Mutating a minibinder against a cystatin domain

The binder covers a largely nonpolar surface on a cystatin domain-containing protein from Euteleosteomorpha. Loops near the target's N-terminus, middle and C-terminus form most of it, with help from adjoining strands. Every structure and binding outcome here is computed, and none comes from measurement.

Target sequence: MEVKMLLLLTALEVGRAAGRHHGLSMPGSPSNISRNDATLQQVVLNAAHSFNNQSNDAFLFKPSAIHRAQRQVVKGIRYIVDFQISRTVCHKRDHIKDLSKCDLQPSGRLHQTFQCHLELWVIPWKHQSEILELLCKP

Starting binder, the first baseline: PFSLEAILKFFNPEEAKIIKKHFKILKEKGFKEFLKAVKKADIPENFKEAIIDIGKTMEEQAKNQ

Predicted structure:
């Protein structure tokens, strides 16, 4: 389900002509969701796992703030999330799975934060999800 | 899981109400009447597609029990 499950996007949005679908106008706009939404918390946690799987850092990162989040129904649910991840005190090679057990690095030279933009497509009734974009920068 | 209730937690209350309405038609009148009702509904096309896909998925689960 993580980054390893990133599949080629031949999504339900694809039309028959040339295998492309134009997102010229979405009938419903993305709508804001609460930063405390339980599903959103899982979404950003899974994104943090994807970041950690691709990172060469010695420590694990975890979500430290959610700045804004939107969702949209598009034959599934599309999440668009701006959030922050920060380095923890947990070493990547210690195989800790529950990031909530990892305290953030205190202020100082080991403190590091990335600002992330996530676009995720979830189809709950098919137990499928796909990270369409995860872009993190310092 | 596979229940409609579990799926509905991913939708806001207004969306969930619309989904429940159409699934009552599915239960009472079958898949053909369900499709007709969803296609005629005054809701966004991408939402119609989602409702239809949920309906297909739940019918498939019922067959594979």
């Amino acid at each position: 389900m993580e980054v390893k499950m990133l599949l080629l996007l031949t999504a339900l949005e694809v039309g028959r002509a040339a295998g492309r679908h134009h997102g010229l106008s979405m009938p419903g706009s993305p709508s804001n969701i609460s930063r405390n939404d339980a599903t959103l918390q899982q979404v950003v946690l899974n994104a943090a796992h994807s970041f950690n799987n691709q990172s060469n850092d010695a420590f694990l990162f975890k979500p430290s703030a959610i700045h804004r989040a939107q969702r949209q129904v598009v034959k599934g649910i599309r999440y668009i999330v701006d959030f922050q991840i920060s380095r923890t005190v947990c070493h990547k090679r210690d195989h800790i799975k529950d990031l909530s057990k990892c305290d953030l690095q205190p202020s100082g030279r080991l403190h590091q934060t990335f600002q992330c933009h996530l676009e995720l497509w979830v189809i709950p009734w098919k137990h499928q999800s796909e990270i369409l974009e995860l872009l993190c920068k310092p | 899981p596979f229940s409609l209730e579990a799926i509905l937690k991913f939708f806001n209350p207004e969306e969930a109400k619309i989904i429940k309405k159409h699934f009552k038609i599915l239960k009472e009148k079958g898949f053909k009447e369900f499709l007709k009702a969803v296609k005629k509904a005054d809701i966004p096309e991408n939402f119609k597609e989602a409702i239809i896909d949920i309906g297909k998925t739940m019918e498939e689960q019922a067959k594979n029990q």

The first variant is K9P, in binder helix 1, where Lys9 has no steady target contact. It is predicted to be very helpful and becomes the baseline. Pro9 only grazes target Thr39, but the pose shifts. Binder Phe2, Ile7 and Glu15 gain packing on target Trp125, Pro124 and Gly28, respectively, while binder Asn46 loses its hydrogen bond to the target Val73 backbone. Proline restricts the backbone, so the benefit may come from reseating the binder.

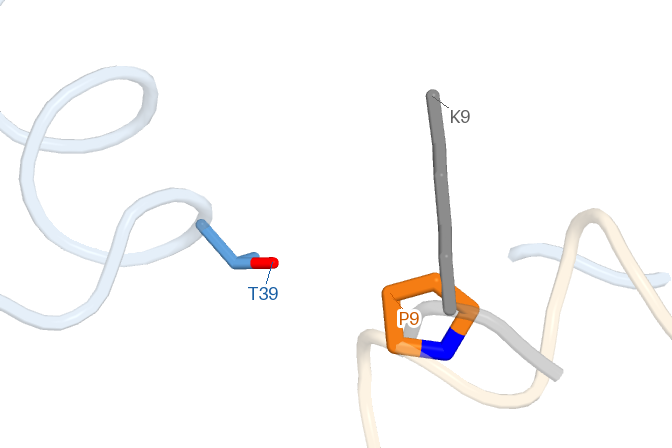
K9P beside target Thr39, with the old side chain gray, the new one orange and the target blue. In every panel, a dashed line is a polar contact in that particular model; the text counts only contacts that most of the models share.

F10M replaces the neighboring Phe10, which rests on target Thr39, Ile77 and Pro124. The change is predicted to be harmful. Met10 keeps those partners, reaches target Tyr79 and makes a backbone hydrogen bond to target Arg71, but binder Glu15 loses target Gly28 and its salt bridge with Arg71. A flexible chain may seat less firmly here than a ring.

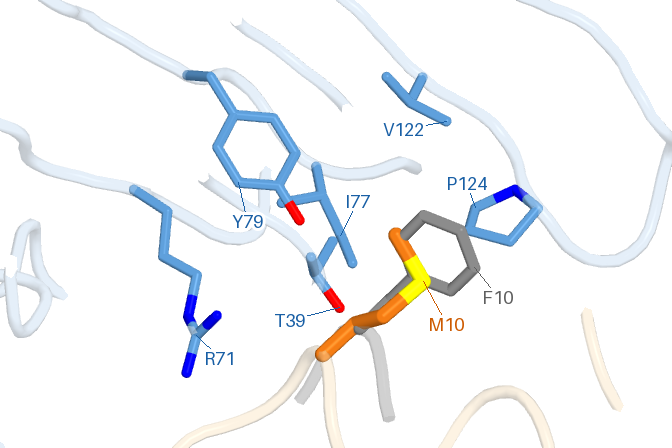
F10M among target Thr39, Arg71, Ile77, Tyr79 and Pro124.

In binder helix 4, A50V enlarges an alanine that touches target Trp125. This variant is predicted to be helpful and becomes the baseline. Val50 contacts target Val73 and Lys75 as well as Trp125, probably filling space that alanine leaves empty. Binder Phe10 gains target Tyr79 and Val122, and binder Phe11 gains a backbone hydrogen bond to target Arg71. Binder Glu15 loses Gly28 and Arg71 here too, so that loss alone cannot explain F10M.

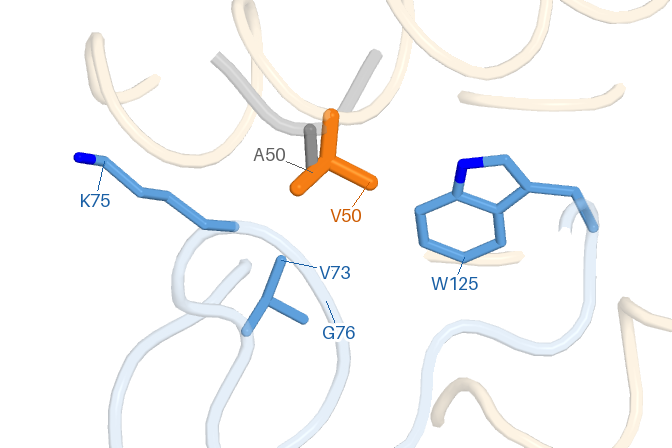
A50V with target Val73, Lys75, Gly76 and Trp125.

F10Y adds a hydroxyl to Phe10, now lying against target Thr39, Ile77, Tyr79, Val122 and Pro124, its backbone bonded to Arg71. The addition is predicted to be harmless, with no gain, and the baseline stays. Tyr10 keeps these contacts except Val122, while binder Phe11 loses its backbone bond. The retained ring seems to do much the same job.

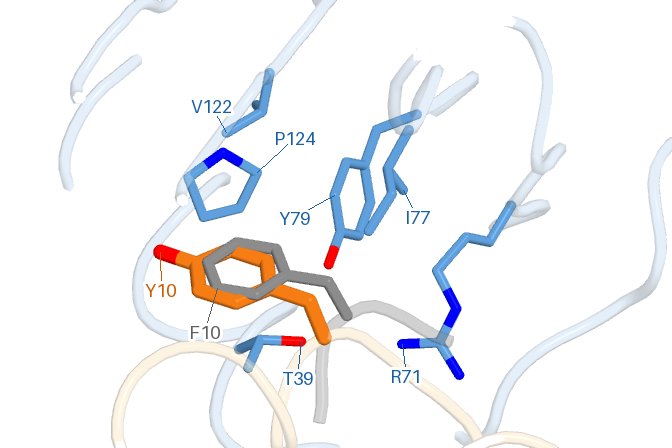
F10Y among target Thr39, Arg71, Ile77, Tyr79 and Pro124.

F2I alters the binder's N-terminal loop, where Phe2 leans on target Trp125. The predicted effect is neutral. Ile2 touches target Trp125 and His127, and binder Ile7 loses target Pro124. An aromatic ring appears unnecessary here.

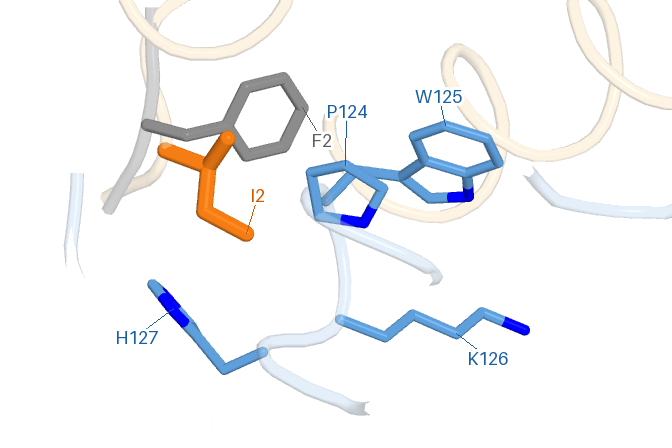
F2I near target Pro124, Trp125, Lys126 and His127.

Ile54, in binder helix 4, also packs against target Trp125, and I54L swaps it for its isomer. This is predicted to be harmful. Leu54 still meets Trp125, while binder Phe11 loses its backbone bond to target Arg71. That bond also disappears in harmless F10Y, so the contacts leave the penalty unexplained. Leucine's different branching may fit less well.

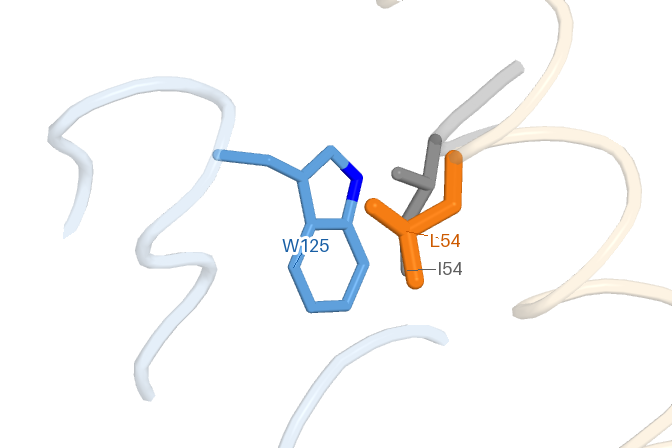
I54L against target Trp125.

I18V shortens Ile18 in binder helix 2, which touches target Pro27. The trim is predicted to be harmless. Val18 has no steady target contact, and the binder Phe11 backbone bond is lost, suggesting that neither contact is essential.

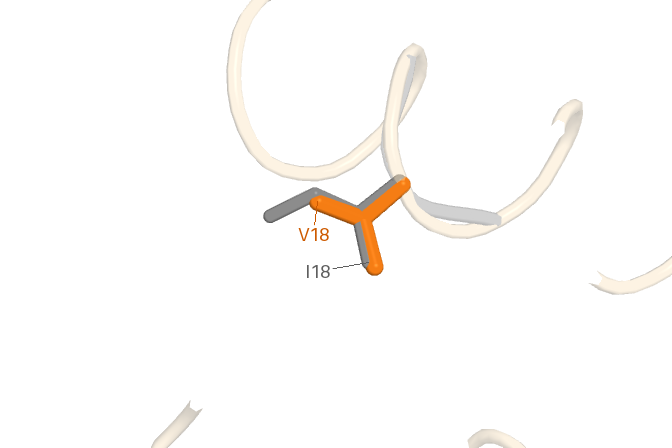
I18V, with the old binder laid onto the new pose and no target residue close enough to draw.

In the same helix, E14R reverses the charge of Glu14, another neighbor of target Pro27. Predicted binding is essentially unchanged. Arg14 trades that contact for a hydrogen bond to the target Ser25 backbone, and binder Phe10 loses target Val122. This position seems to accept either charge.

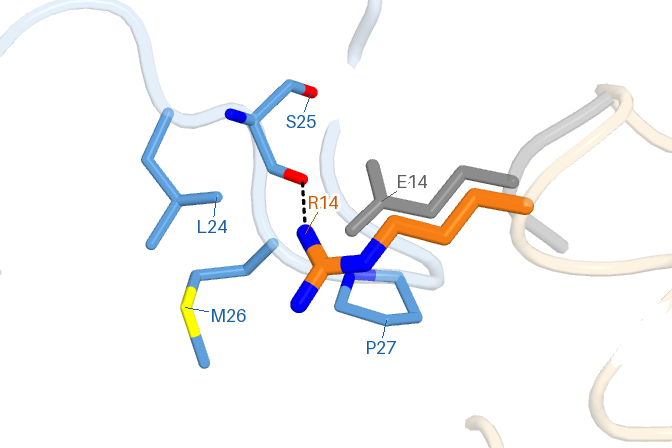
E14R beside target Leu24, Ser25, Met26 and Pro27.

F2V puts a small branched residue in place of Phe2, which remains against target Trp125 in the baseline. It is predicted to be harmless. Like isoleucine, Val2 reaches target Trp125 and His127, though binder Ile7 loses Pro124 and binder Phe11 its backbone bond. A modest nonpolar group is apparently enough.

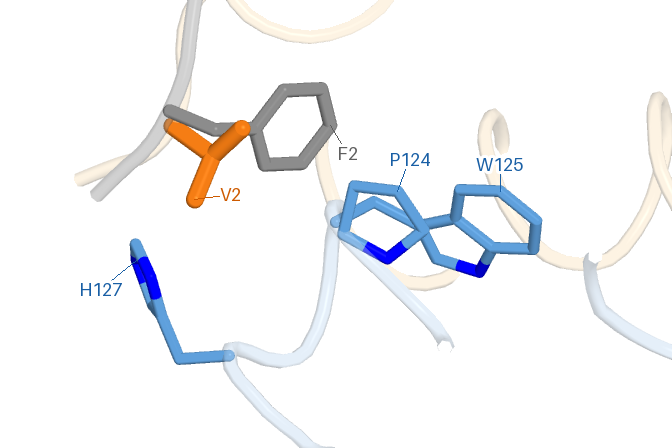
F2V near target Pro124, Trp125 and His127.

I7V removes a carbon from Ile7, which lies in binder helix 1 against target Pro124 and Trp125. The prediction is again neutral. Val7 keeps both partners, probably because it preserves the branch close to the backbone.

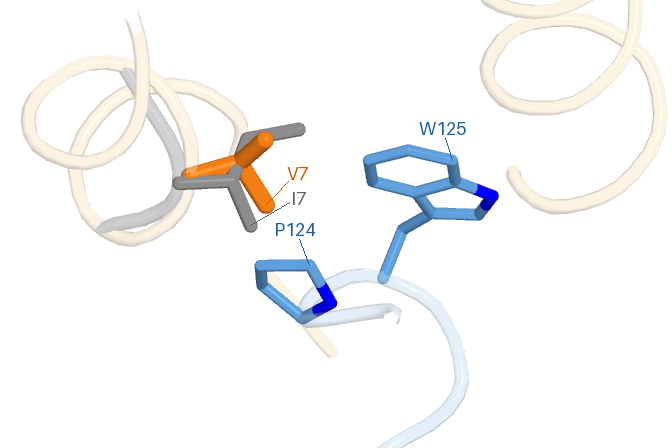
I7V against target Pro124 and Trp125.

F10H brings a polar ring to the Phe10 site, amid target Thr39, Ile77, Tyr79, Val122 and Pro124. The mutation is predicted to be helpful and joins K9P and A50V in the baseline. His10 gives up Val122 but keeps the other packing and the backbone bond to target Arg71, and it adds a hydrogen bond to target Tyr79. Binder Pro9 also gains a backbone bond to Arg71. Histidine likely suits the site because it packs as a ring while reaching a polar partner that phenylalanine, tyrosine and methionine do not hydrogen-bond with.

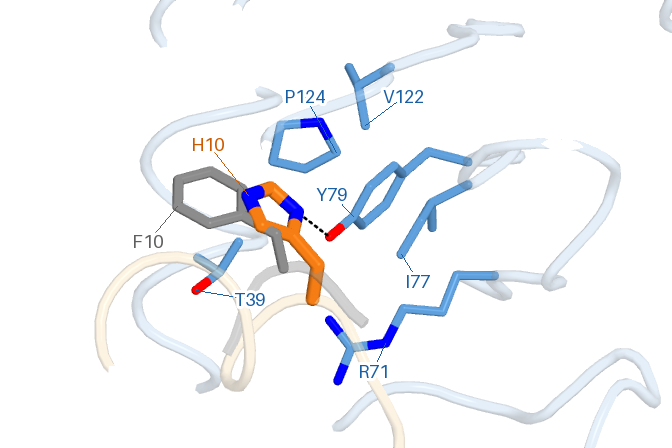
F10H among target Thr39, Arg71, Ile77, Tyr79 and Pro124.

I7M gives binder Ile7, still against target Pro124 and Trp125, a longer, unbranched chain. The result is predicted to be harmful. Met7 holds only Trp125. Since F2I and F2V also lose the Pro124 contact without a penalty, the cause may instead be the loss of the compact shape that isoleucine and valine share.

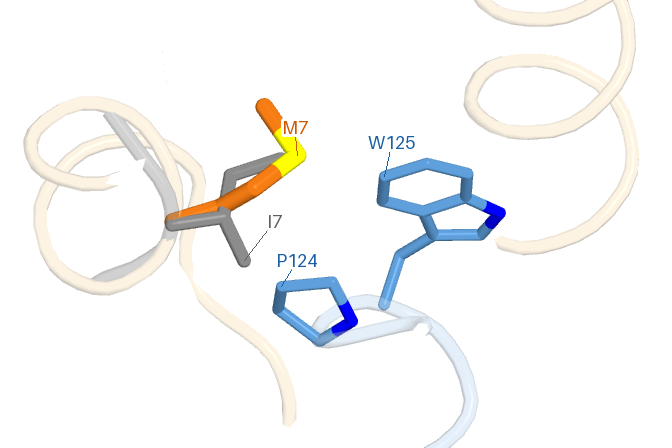
I7M beside target Pro124 and Trp125.

F11Y adds a hydroxyl to Phe11, in the loop after binder helix 1, where it contacts target Val73, Ile77 and Trp125. This variant is predicted to be very harmful. Tyr11 loses Trp125. Binder Ile7 and Ile18 also part from target Pro124 and Pro27, and binder Glu15 loses a hydrogen bond to the target Gly28 backbone. The nonpolar surroundings probably cannot accommodate the hydroxyl, which disturbs the wider interface.

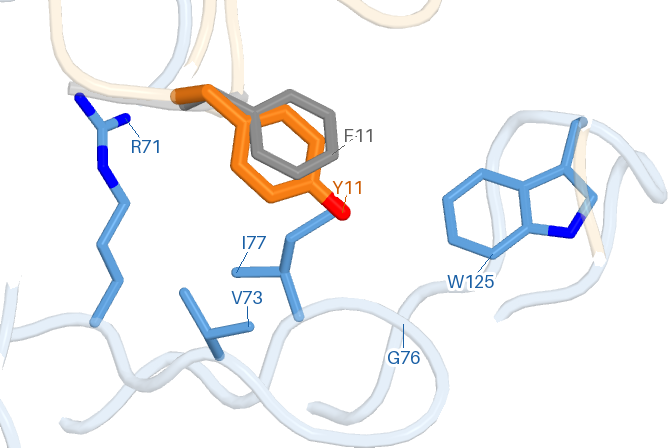
F11Y among target Arg71, Val73, Gly76, Ile77 and Trp125.

N46A removes the amide of Asn46, in binder helix 4, which in this baseline hydrogen-bonds to the target Val73 backbone. The removal is predicted to be harmless. Ala46 only brushes Val73, so the bond seems to add little, perhaps because water can replace it.

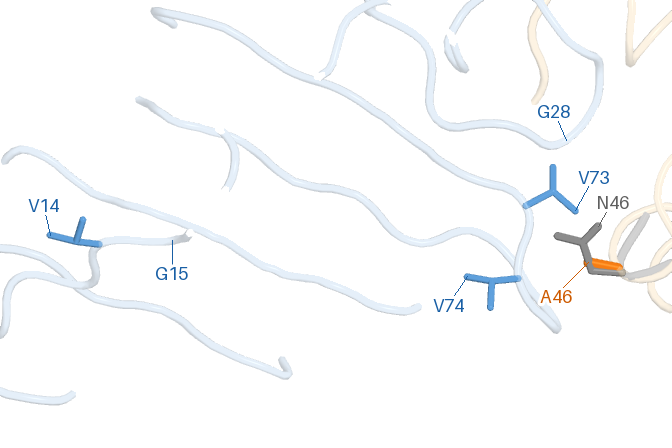
N46A near target Gly28, Val73 and Val74.

V50N makes binder Val50 polar where it sits against target Val73, Lys75 and Trp125. No appreciable change is predicted, and valine stays. Asn50 keeps Trp125 and hydrogen-bonds to the backbone of target Val74 and Gly76, while binder Ile18 loses target Pro27. The new bonds plausibly make up for the lost packing.

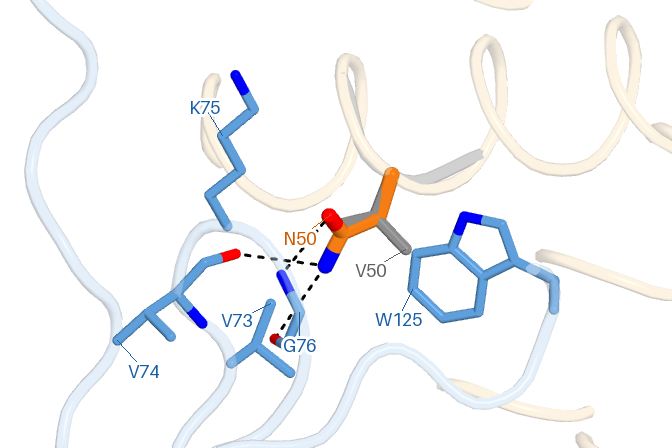
V50N with target Val73, Val74, Lys75, Gly76 and Trp125, the old binder laid onto the new pose.

V50Y places a large ring at the same site, where Val50 bridges target Val73, Lys75 and Trp125. It is predicted to be strongly harmful. Tyr50 lies along target Val73, Val74 and Lys75 and bonds to the Lys75 backbone, but no longer touches Trp125. The space seems to fit valine or asparagine and to be too tight for tyrosine.

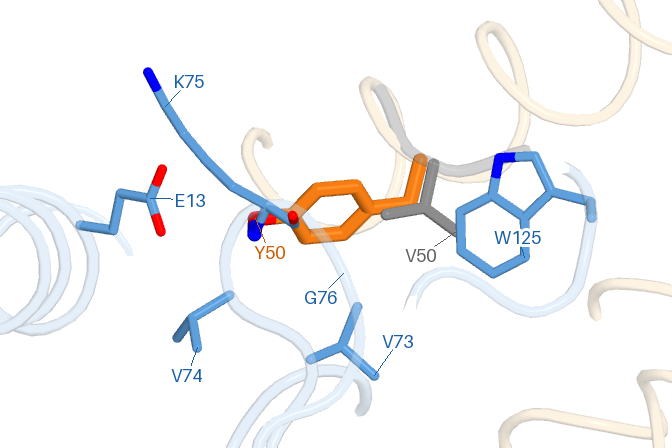
V50Y with target Val73, Val74, Lys75, Gly76 and Trp125.

The best design overall is K9P+F10H+A50V. It is predicted to bind far better than the starting binder, and its interface is modelled with confidence.

Final binder: PFSLEAILPHFNPEEAKIIKKHFKILKEKGFKEFLKAVKKADIPENFKEVIIDIGKTMEEQAKNQ

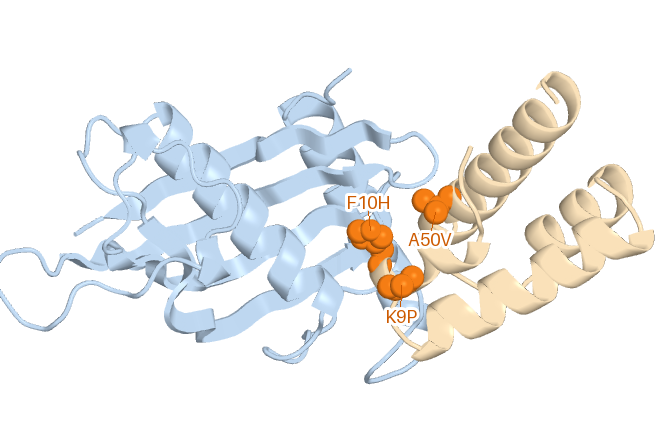
The final complex, with the target pale blue, the binder pale orange and the side chains that differ from the start as orange spheres.

The predictions favor a binder that closely surrounds target Trp125 and covers the nearby Val73, Ile77 and Pro124. That means phenylalanine at binder position 11, isoleucine or valine at 7, isoleucine at 54, and a modest side chain at 50, either valine for packing or asparagine for backbone hydrogen bonds. Proline is favored at 9, and at 10 a ring, preferably histidine bonded to target Tyr79. Binder Asp53 adds a hydrogen bond to Trp125 and a salt bridge with target Lys126, and binder Phe47 spans target Pro27 and Val73, though neither is tested by mutation. Binder positions 2, 14, 18 and 46 tolerate the changes tried. The predictions disfavor methionine at 7 or 10, leucine at 54 and, most strongly, tyrosine at 11 or 50, where the new residue loses contact with Trp125.